# A Helical Minibinder for Sigma-24

The target is RNA polymerase subunit sigma-24 from Bacteroidota, one of the bacterial sigma factors that direct the polymerase to promoters. Its site is largely helical, with aliphatic and aromatic surfaces bordered by charged side chains.

Target sequence, possibly a single domain: MPLYNVNDDNELFALVKKDNELAYTELYNRYWQKLYFVAHKHLKSDSEAREIVQEVFFTIWAKRRSLAIESFPAYIASMARYAVYVSLARKKRQAEKISEEAIQQQTLPAALADLLENKWLLEKISALSTALPEKCRLVFIKNKLLDQSLSQVAADLDISQKTAEAHLTKALKIMRDKLGDVAFFLML

Starting binder, 86 residues in four helices: SSSDLSEIIFLFIILVSIVSKILNKFGGKLSDEILDKIFSILFDFPGKLLKDHPELSEEFDELVEAMAKDEPLAKKLKAKLVEKII

Folding the sequences together gives this model.
């Protein structure tokens, strides 16, 4: 085989985009063990881990011309996680013995379905970056995500408890406005 | 910068919290199509934000895993990530 082992991942993937099967094989050799290990750690199954490795690399080859991969280790890790979590969710659904059609029609409120459409959730969350002042964000993090009392938060930030309460109230109002009611109450 | 990292961690924790609650409440009742959408959202968001902060990829992976499994470890991992922005 040609000596592709000295090429960086970006050079190899550029060759893969030009249908170079040897460059593809070199990327497979570099990353199949990491992918297998991640899958097997969660699934505890040799056969399922091998299927995930095959599925991921088949997808890379099949979509090679449309994929934009800047970091192969990061991409492989993301694909491994995606495949594992889909597999676990499918196993949970099968254990509950619920039909696929009934699940789609019966269990998702219209508001939740809308939230998941076309990355609207990501747009709502990204809007928080410009709308939420830093102090309001810090008070929310400490109180709602870390379960610290407002008196502890006030002490930590060297502000009055009344000021901490005002920051929390403002944070909650902004987050509810930007996320909408469904996503907001799911976050809490 | 430290401000950028703080914002990235905050937004990611919000996303994962929402998705974890959806999976926990509806997971056994979700179709494959909807699961694909949810996990696409989960992994599209970090891809854009982790471009400038690839060193956080493993920490974000651990948090997503812990929250998907509904583990007590998720609270510790949230606190560990928050310490980087406080």
């Amino acid at each position: 085989m040609p000596l592709y082992n000295v090429n960086d991942d970006n050079e190899l993937f550029a060759l893969v985009k030009k249908d170079n099967e040897l460059a593809y094989t070199e990327l497979y050799n570099r990353y199949w063990q990491k992918l297998y290990f991640v899958a097997h750690k969660h699934l505890k199954s040799d056969s399922e881990a091998r299927e995930i490795v095959q599925e991921v690399f088949f997808t890379i080859w099949a979509k090679r011309r449309s994929l934009a991969i800047e970091s192969f280790p990061a991409y492989i890790a993301s694909m491994a996680r995606y495949a594992v979590y889909v597999s676990l969710a499918r196993k949970k659904r099968q254990a509950e013995k619920i039909s696929e059609e009934a699940i789609q029609q019966q269990t998702l409120p219209a508001a939740l379905a809308d939230l998941l459409e076309n990355k609207w959730l990501l747009e709502k969350i990204s809007a928080l970056s410009t709308a939420l002042p830093e102090k309001c964000r810090l008070v929310f993090i400490k109180n709602k995500l870390l379960d610290q009392s407002l008196s502890q938060v006030a002490a930590d930030l060297d502000i009055s408890q009344k000021t901490a309460e005002a920051h929390l109230t403002k944070a909650l109002k902004i987050m509810r406005d930007k996320l909408g009611d469904v996503a907001f109450f799911l976050m809490l | 910068s430290s401000s950028d990292l703080s914002e990235i961690i905050f937004l990611f924790i919000i996303l994962v919290s929402i998705v974890s609650k959806i999976l926990n409440k509806f997971g056994g009742k979700l179709s494959d199509e909807i699961l694909d959408k949810i996990f696409s959202i989960l992994f599209d968001f970090p891809g854009k934000l982790l471009k400038d902060h690839p060193e956080l990829s493993e920490e974000f992976d651990e948090l997503v895993e812990a929250m998907a499994k509904d583990e007590p470890l998720a609270k510790k991992l949230k606190a560990k990530l928050v310490e980087k922005i406080i």

All structures and changes in binding described here are computational predictions, unconfirmed by measurement. Each mutant is built on and compared with the baseline, the best design so far. Substituted residues always belong to the binder, and the partners they touch belong to the target.

## The target helix around Tyr85

The first mutant has isoleucine in place of Leu35, a helix 2 residue resting against the target's Ala89. Looking at this substitution, the predicted binding verdict is favorable, and it enters the baseline. Ile35 keeps Ala89 and also reaches Arg90 and Arg93, suggesting that its branching suits the hydrocarbon stems of these arginines.

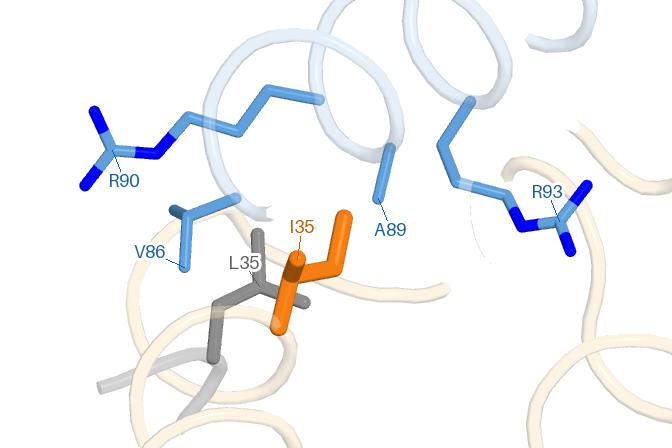
Isoleucine (orange) in place of Leu35 (gray), with target Val86, Ala89, Arg90 and Arg93 in blue. Here and below, any dashes link polar atoms that lie close in one sampled model; the text follows the consensus of the predictions, so the two can differ.

Lysine in place of Leu42 alters a helix 2 residue that only grazes the target's Tyr82. In this model, the substitution appears to leave the binder worse at binding. Lys42 finds no lasting partner, and its charge may be poorly accommodated where leucine supported hydrophobic packing.

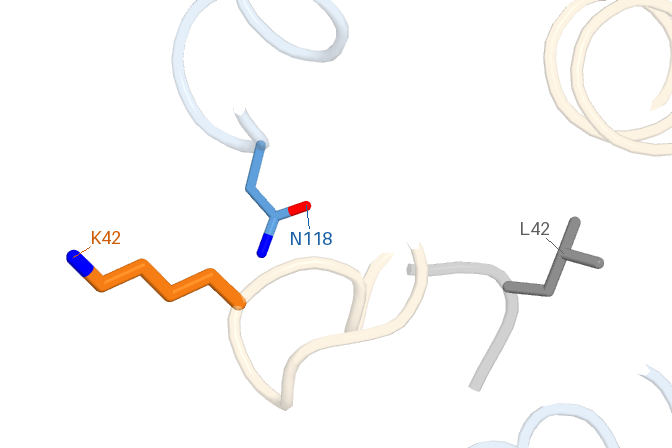
Lysine in place of Leu42, with the old binder overlaid on the new pose and target Asn118 drawn.

In helix 3, threonine stands in place of Glu65, which lies against the target's Tyr85. If this change is made, the binder is expected to bind about equally well, so the baseline stays. Thr65 only brushes His42, Tyr85 and Leu88, implying that the glutamate contributes little.

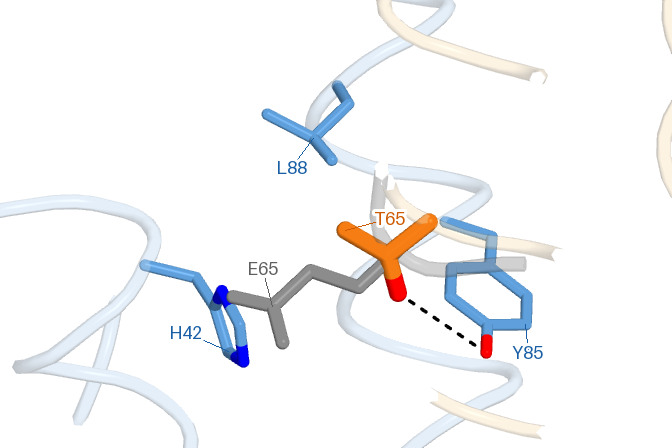
Threonine in place of Glu65, with target His42, Tyr85 and Leu88.

Next door, leucine in place of Val64 enlarges a side chain that meets the target's Tyr82 and Tyr85. The computed verdict is unfavorable. Leu64 retains only a glancing contact with Tyr85, so the compact valine probably fits these rings better.

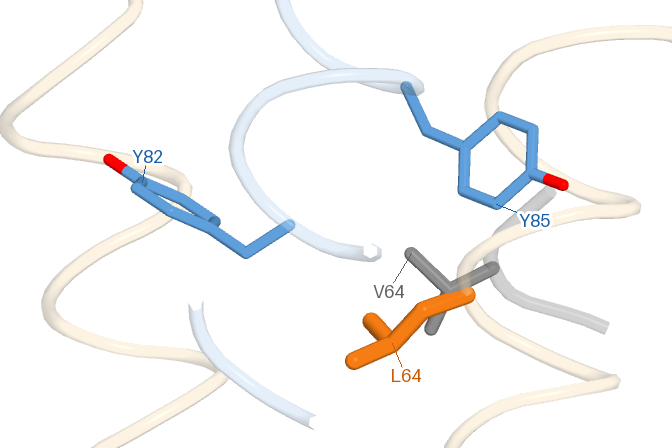
Leucine in place of Val64, with target Tyr82 and Tyr85.

## The faces of binder helices 1 and 2

Phenylalanine in place of Glu7 comes with valine in place of Ile35. Glu7, in helix 1, hydrogen-bonds to the target's Ser129, while Ile35 touches Ala89, Arg90 and Arg93. In the model, the pair appears to weaken binding. Phe7 lies against Ser129 and Arg137 without the hydrogen bond, and the shorter Val35 loses steady contact. Either loss could be responsible.

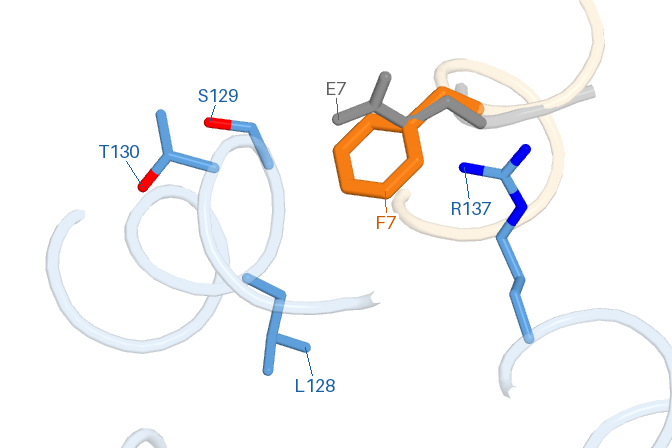
Phenylalanine in place of Glu7, with target Leu128, Ser129, Thr130 and Arg137.

Another mutant has valine in place of Ile14 and asparagine in place of Asp70. Ile14, in helix 1, nestles among the target's Ile125, Phe140, Met175 and Met187; the loop residue Asp70 touches Lys92, near the like-charged Glu96. With both changes, the binder is predicted to bind worse. Asn70 keeps Lys92, but Val14 loses Phe140 and Met175. An underfilled hydrophobic pocket plausibly outweighs any relief of charge repulsion.

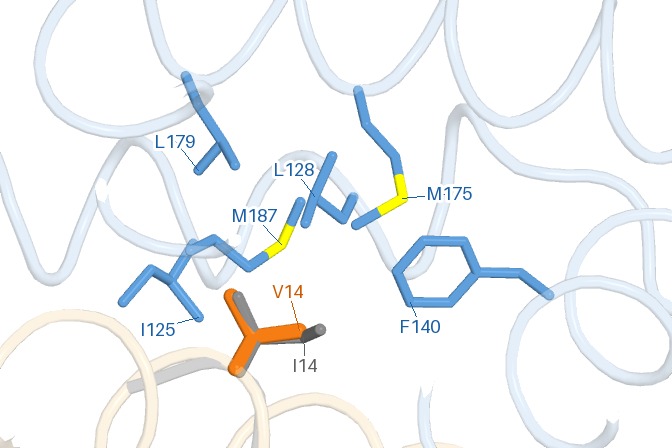
Valine in place of Ile14, with target Ile125, Phe140, Met175 and Met187.

Tyrosine in place of Gly27 accompanies isoleucine in place of Phe43. Gly27, late in helix 1, skims the target's Arg93 and Glu96, while Phe43 in helix 2 covers Tyr75, Ser78, Met79 and Tyr82. Looking at the pair, the predicted verdict is unfavorable. Tyr27 reaches Ala89 and Lys92, but Ile43 holds only Ser78 and Tyr82. That reduced coverage may be the cost, though neither change is tested alone.

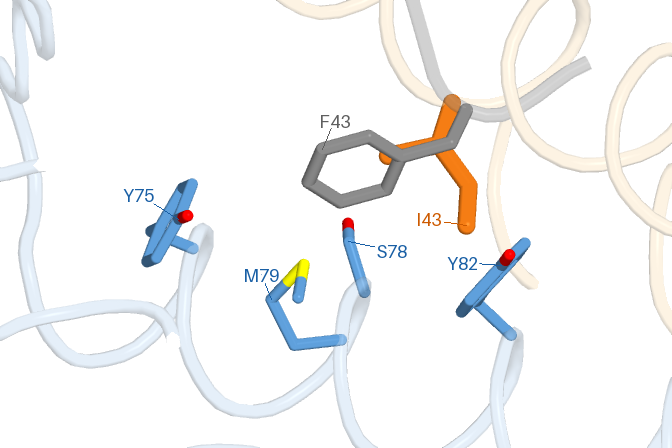
Isoleucine in place of Phe43, with target Tyr75, Ser78, Met79 and Tyr82.

## The flanks near target His42 and Leu146

Tyrosine in place of Glu65 is paired with methionine in place of Lys78. Glu65 leans on the target's Tyr85, and Lys78, in helix 4, has no regular partner. In this model, the mutant appears better at binding, and both substitutions are carried forward. Tyr65 spans His42, Tyr85 and Leu88, while Met78 meets Leu145 and Leu146. Each probably buries additional nonpolar surface, but their contributions cannot be separated.

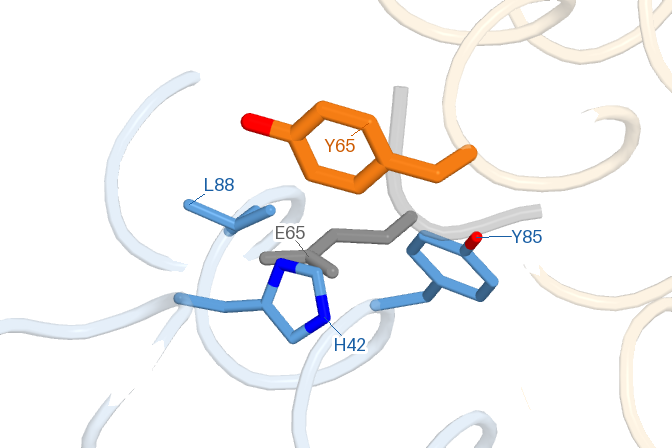
Tyrosine in place of Glu65, with target His42, Tyr85 and Leu88.

## Binder helix 1 and the following loop

Isoleucine in place of Lys21 and leucine in place of Ile22 alter neighbors that both touch the target's Leu186. Lys21 also meets Met187, and Ile22 meets Leu116. If both are made, binding is expected to worsen. Ile21 now contacts Phe185 and Leu186, Leu22 turns to Leu112, and the binder shifts on the target. Its Ile14 and Ile18 lose Met187, suggesting disturbed packing further along the helix.

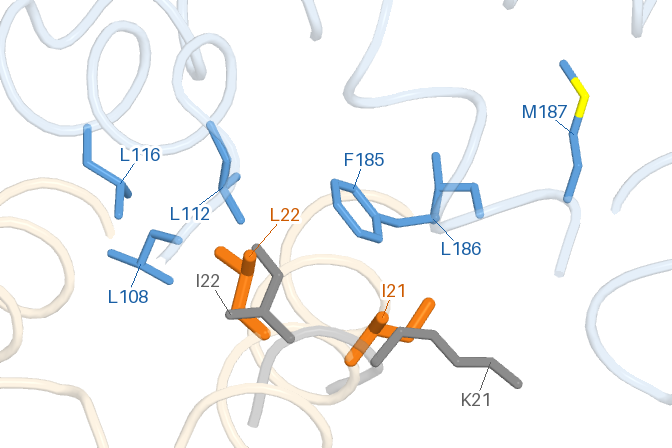
Isoleucine and leucine in place of Lys21 and Ile22, with target Leu112, Leu116, Phe185, Leu186 and Met187.

A triple mutant has phenylalanine in place of Ile14, isoleucine in place of Lys29 and alanine in place of Leu30. Ile14 occupies its hydrophobic pocket, Lys29 touches the target's Gln106, and Leu30 touches Leu108 while its backbone hydrogen-bonds to Arg93. The computed verdict is unfavorable. Phe14 trades Ile125 and Met175 for Leu128 and Ile141, Ile29 keeps Gln106, and Ala30 loses Leu108. The ring may fit poorly, or the loop may miss its leucine.

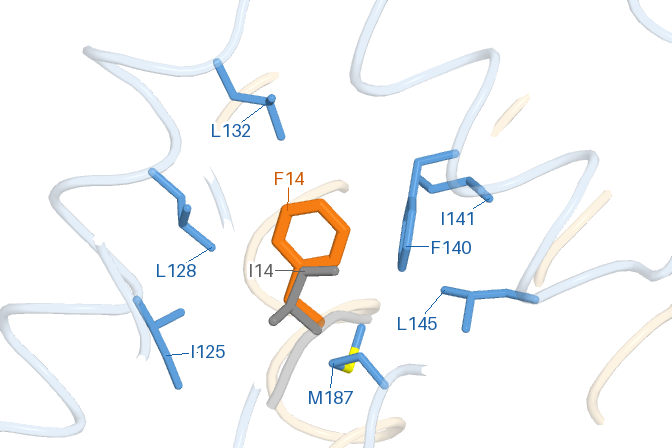
Phenylalanine in place of Ile14, with target Ile125, Leu128, Phe140, Ile141 and Met187.

Valine in place of Leu11 and methionine in place of Leu30 change side chains facing the target's Ile125 and Ser129, and Leu108, respectively. The modelled binder appears no better or worse, and the baseline stands. Val11 keeps only Ile125, and Met30 only the backbone bond to Arg93, so the lost contacts seem dispensable here.

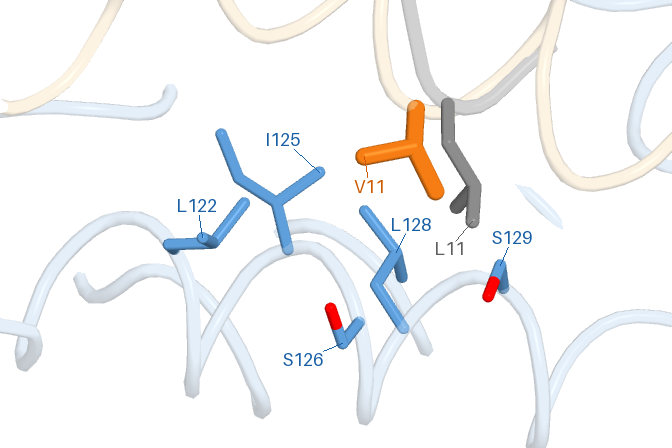
Valine in place of Leu11, with target Leu122, Ile125 and Ser129.

Serine in place of Phe10 comes with phenylalanine in place of Lys21. Phe10 sits among the target's Leu128, Leu132, Arg137, Ile141 and Met175; Lys21 lies along Leu186 and Met187. With these changes, the binder is predicted to bind worse. Ser10 retains only Arg137, Phe21 scarcely reaches Phe185, and the binder's Ile14 loses most of its partners. Removing the ring at position 10 probably loosens the whole cluster, although Phe21 may contribute.

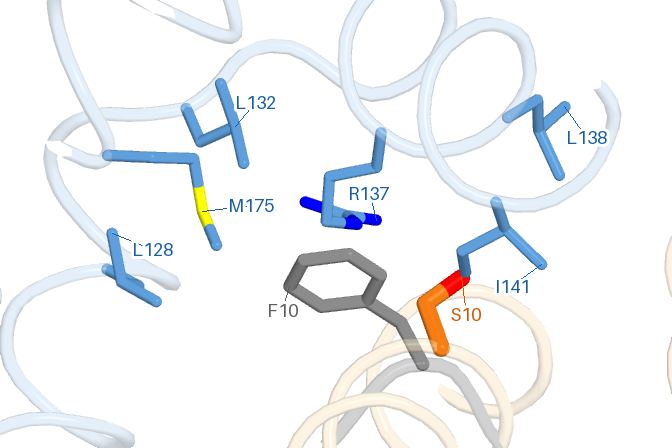
Serine in place of Phe10, with target Leu128, Leu132, Arg137, Ile141 and Met175.

The next mutant has glutamate in place of Leu11, tyrosine in place of Phe26 and, in helix 2, leucine in place of Ile38. Leu11 touches the target's Ile125 and Ser129; Phe26 touches Leu108, Pro109 and Leu112; Ile38 touches Leu116. Looking at the set, the predicted verdict is favorable, and all three join the baseline. Glu11 keeps its partners and adds a hydrogen bond to Ser129, Tyr26 exchanges Leu112 for Thr107, and Leu38 stays on Leu116. Polar groups may suit the serine and threonine neighbors, but no single substitution can claim the gain.

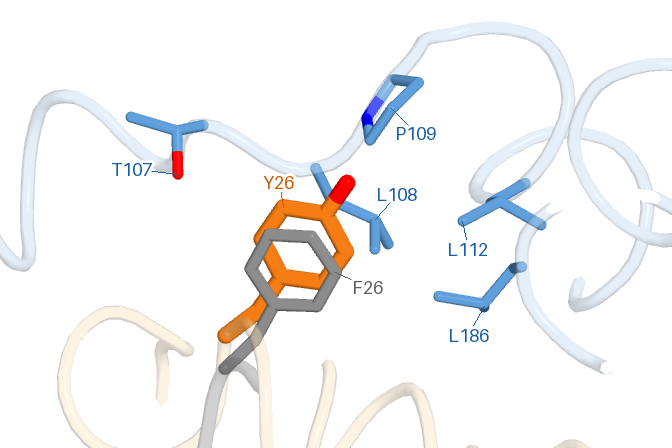
Tyrosine in place of Phe26, with target Thr107, Leu108, Pro109 and Leu112.

## Binder helix 2 and the ends of helix 1

Proline in place of Gly28 accompanies methionine in place of Ile41. Gly28 lightly touches the target's Arg93, Glu96, Ile98 and Ile103, and Ile41 meets Leu116, Leu121 and Leu122. In this model, binding appears essentially unchanged, and neither is kept. Pro28 reaches Lys92, while Met41 meets the same leucines, which seem to accept either hydrophobic shape.

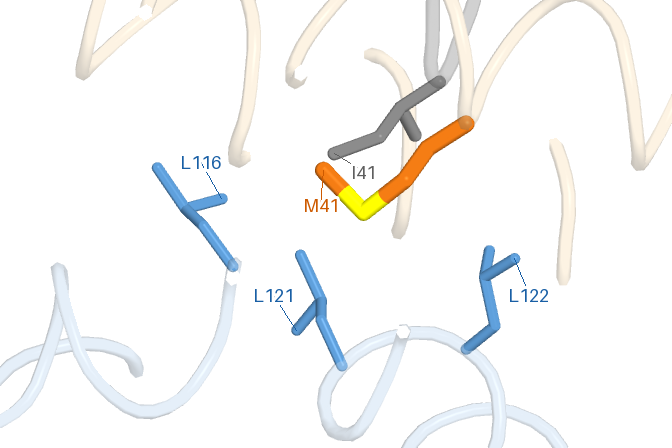
Methionine in place of Ile41, with target Leu116, Leu121 and Leu122.

Methionine in place of Phe39 is combined with asparagine in place of Gly47. Phe39 rests on the target's Tyr82, Tyr85 and Val86, while Gly47 has no steady partner. If both are made, the binder is expected to bind about as well, leaving the baseline intact. Asn47 remains unengaged, and Met39 swaps Tyr82 for Ala89, perhaps an even exchange.

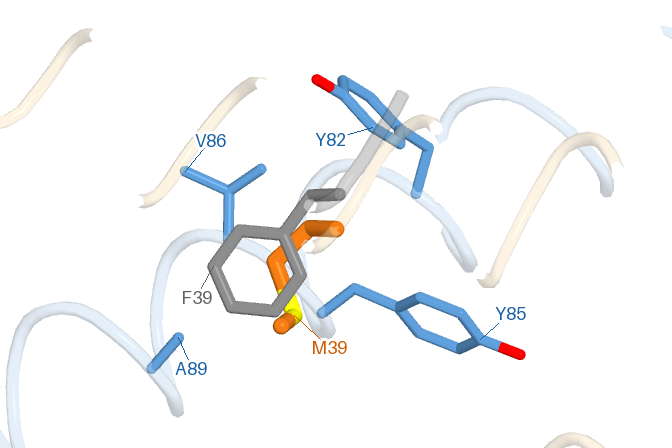
Methionine in place of Phe39, with target Tyr82, Tyr85, Val86 and Ala89.

Methionine in place of Phe43 comes with threonine in place of Lys69. In this baseline Phe43 covers the target's Tyr75, Ser78 and Met79, and Lys69 in helix 3 makes no lasting contact. The predicted verdict is neutral, and neither is adopted. Met43 meets Ser78 and Arg81, and Thr69 grazes Leu88. A long, flexible chain may be able to stand in for the ring.

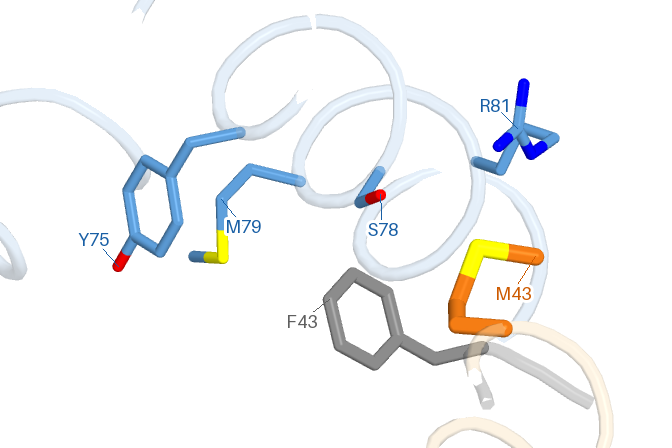
Methionine in place of Phe43, with target Tyr75, Ser78, Met79 and Arg81.

Arginines in place of Glu7 and Lys29 alter both ends of helix 1. Glu7 now only skims the target's Ser129 and Arg137, as Lys29 does Ile98, Ile103, Gln106 and Thr107. In the model, the pair appears neither to help nor to harm, and the baseline holds. Arg7 touches Ser129 and Arg29 hydrogen-bonds to Gln106, contacts that may gain little in competition with water.

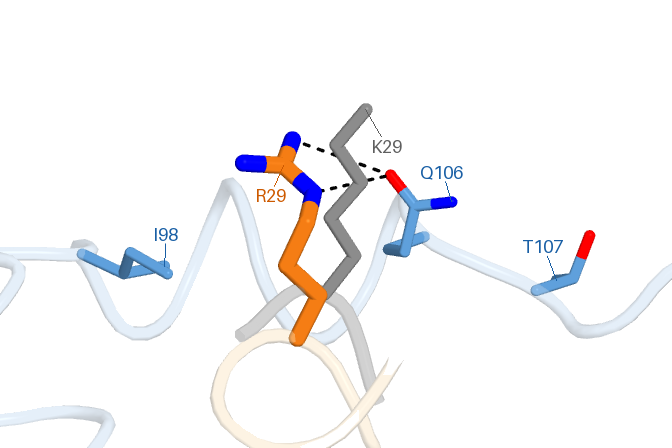
Arginine in place of Lys29, with target Ile98, Gln106 and Thr107.

Glutamate in place of Asp36, methionine in place of Phe43 and leucine in place of Val82 come together. Asp36 hydrogen-bonds to the target's Tyr82 and forms a salt bridge with Arg90; Phe43 covers Tyr75, Ser78 and Met79; Val82 in helix 4 touches Ile141. With all three, binding is predicted to stay about the same, and none is retained. Glu36 keeps only the salt bridge, Met43 meets Met79 and Tyr82, and Leu82 keeps Ile141. Preserved charge and hydrophobicity probably explain the tolerance.

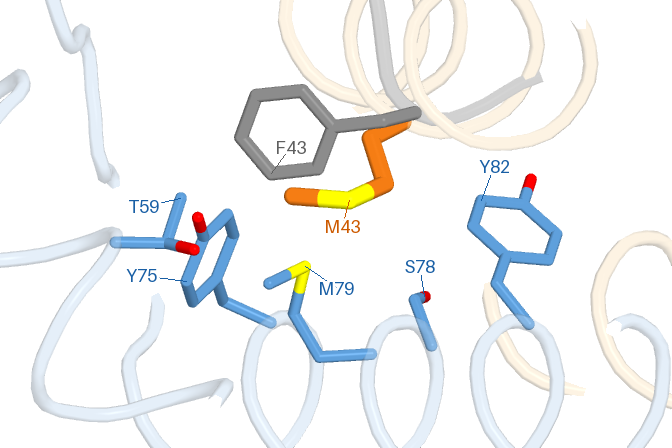
Methionine in place of Phe43, with target Tyr75, Ser78, Met79 and Tyr82.

## The interface as a whole

The best design carries Glu11, Tyr26, Ile35, Leu38, Tyr65 and Met78, and is predicted to bind far better than the starting binder.

Final sequence: SSSDLSEIIFEFIILVSIVSKILNKYGGKLSDEIIDKLFSILFDFPGKLLKDHPELSEEFDELVYAMAKDEPLAKKLMAKLVEKII

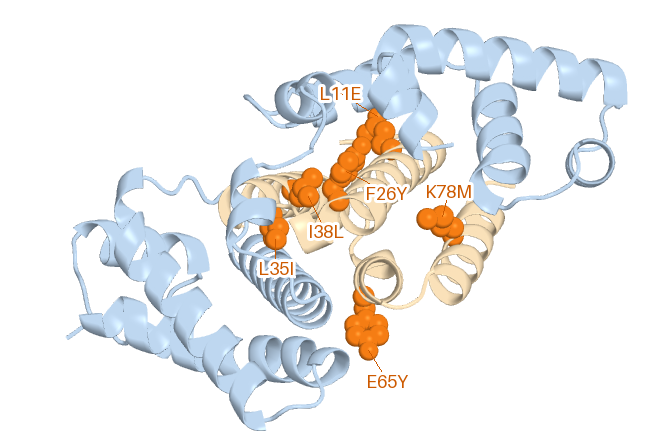
The final complex, with the target pale blue, the binder pale orange and the substituted side chains as orange spheres.

The predictions favor a hydrophobic face on binder helix 1, with an aromatic ring at position 10 and isoleucine at 14 against the target surface around Ile125, Leu132, Phe140 and Met187. On helix 2 they favor isoleucine at 35 beside the target's Ala89, the only gain traced to a single substitution. Binder positions 39, 41 and 43 supply sizeable nonpolar side chains, with methionine tolerated in the combinations tried. Salt bridges, including those from binder Asp32 and Asp36 to the target's Arg90, border this packing.

Toward the edges, the predictions favor tyrosine at binder position 65 together with methionine at 78, and glutamate at 11 together with tyrosine at 26 and leucine at 38. They disfavor lysine at 42 and leucine at 64. On the less certain evidence of combined substitutions, they also argue against shrinking positions 10 or 35, resizing 14, placing isoleucine at 43, or exchanging Lys21 for a hydrophobic residue.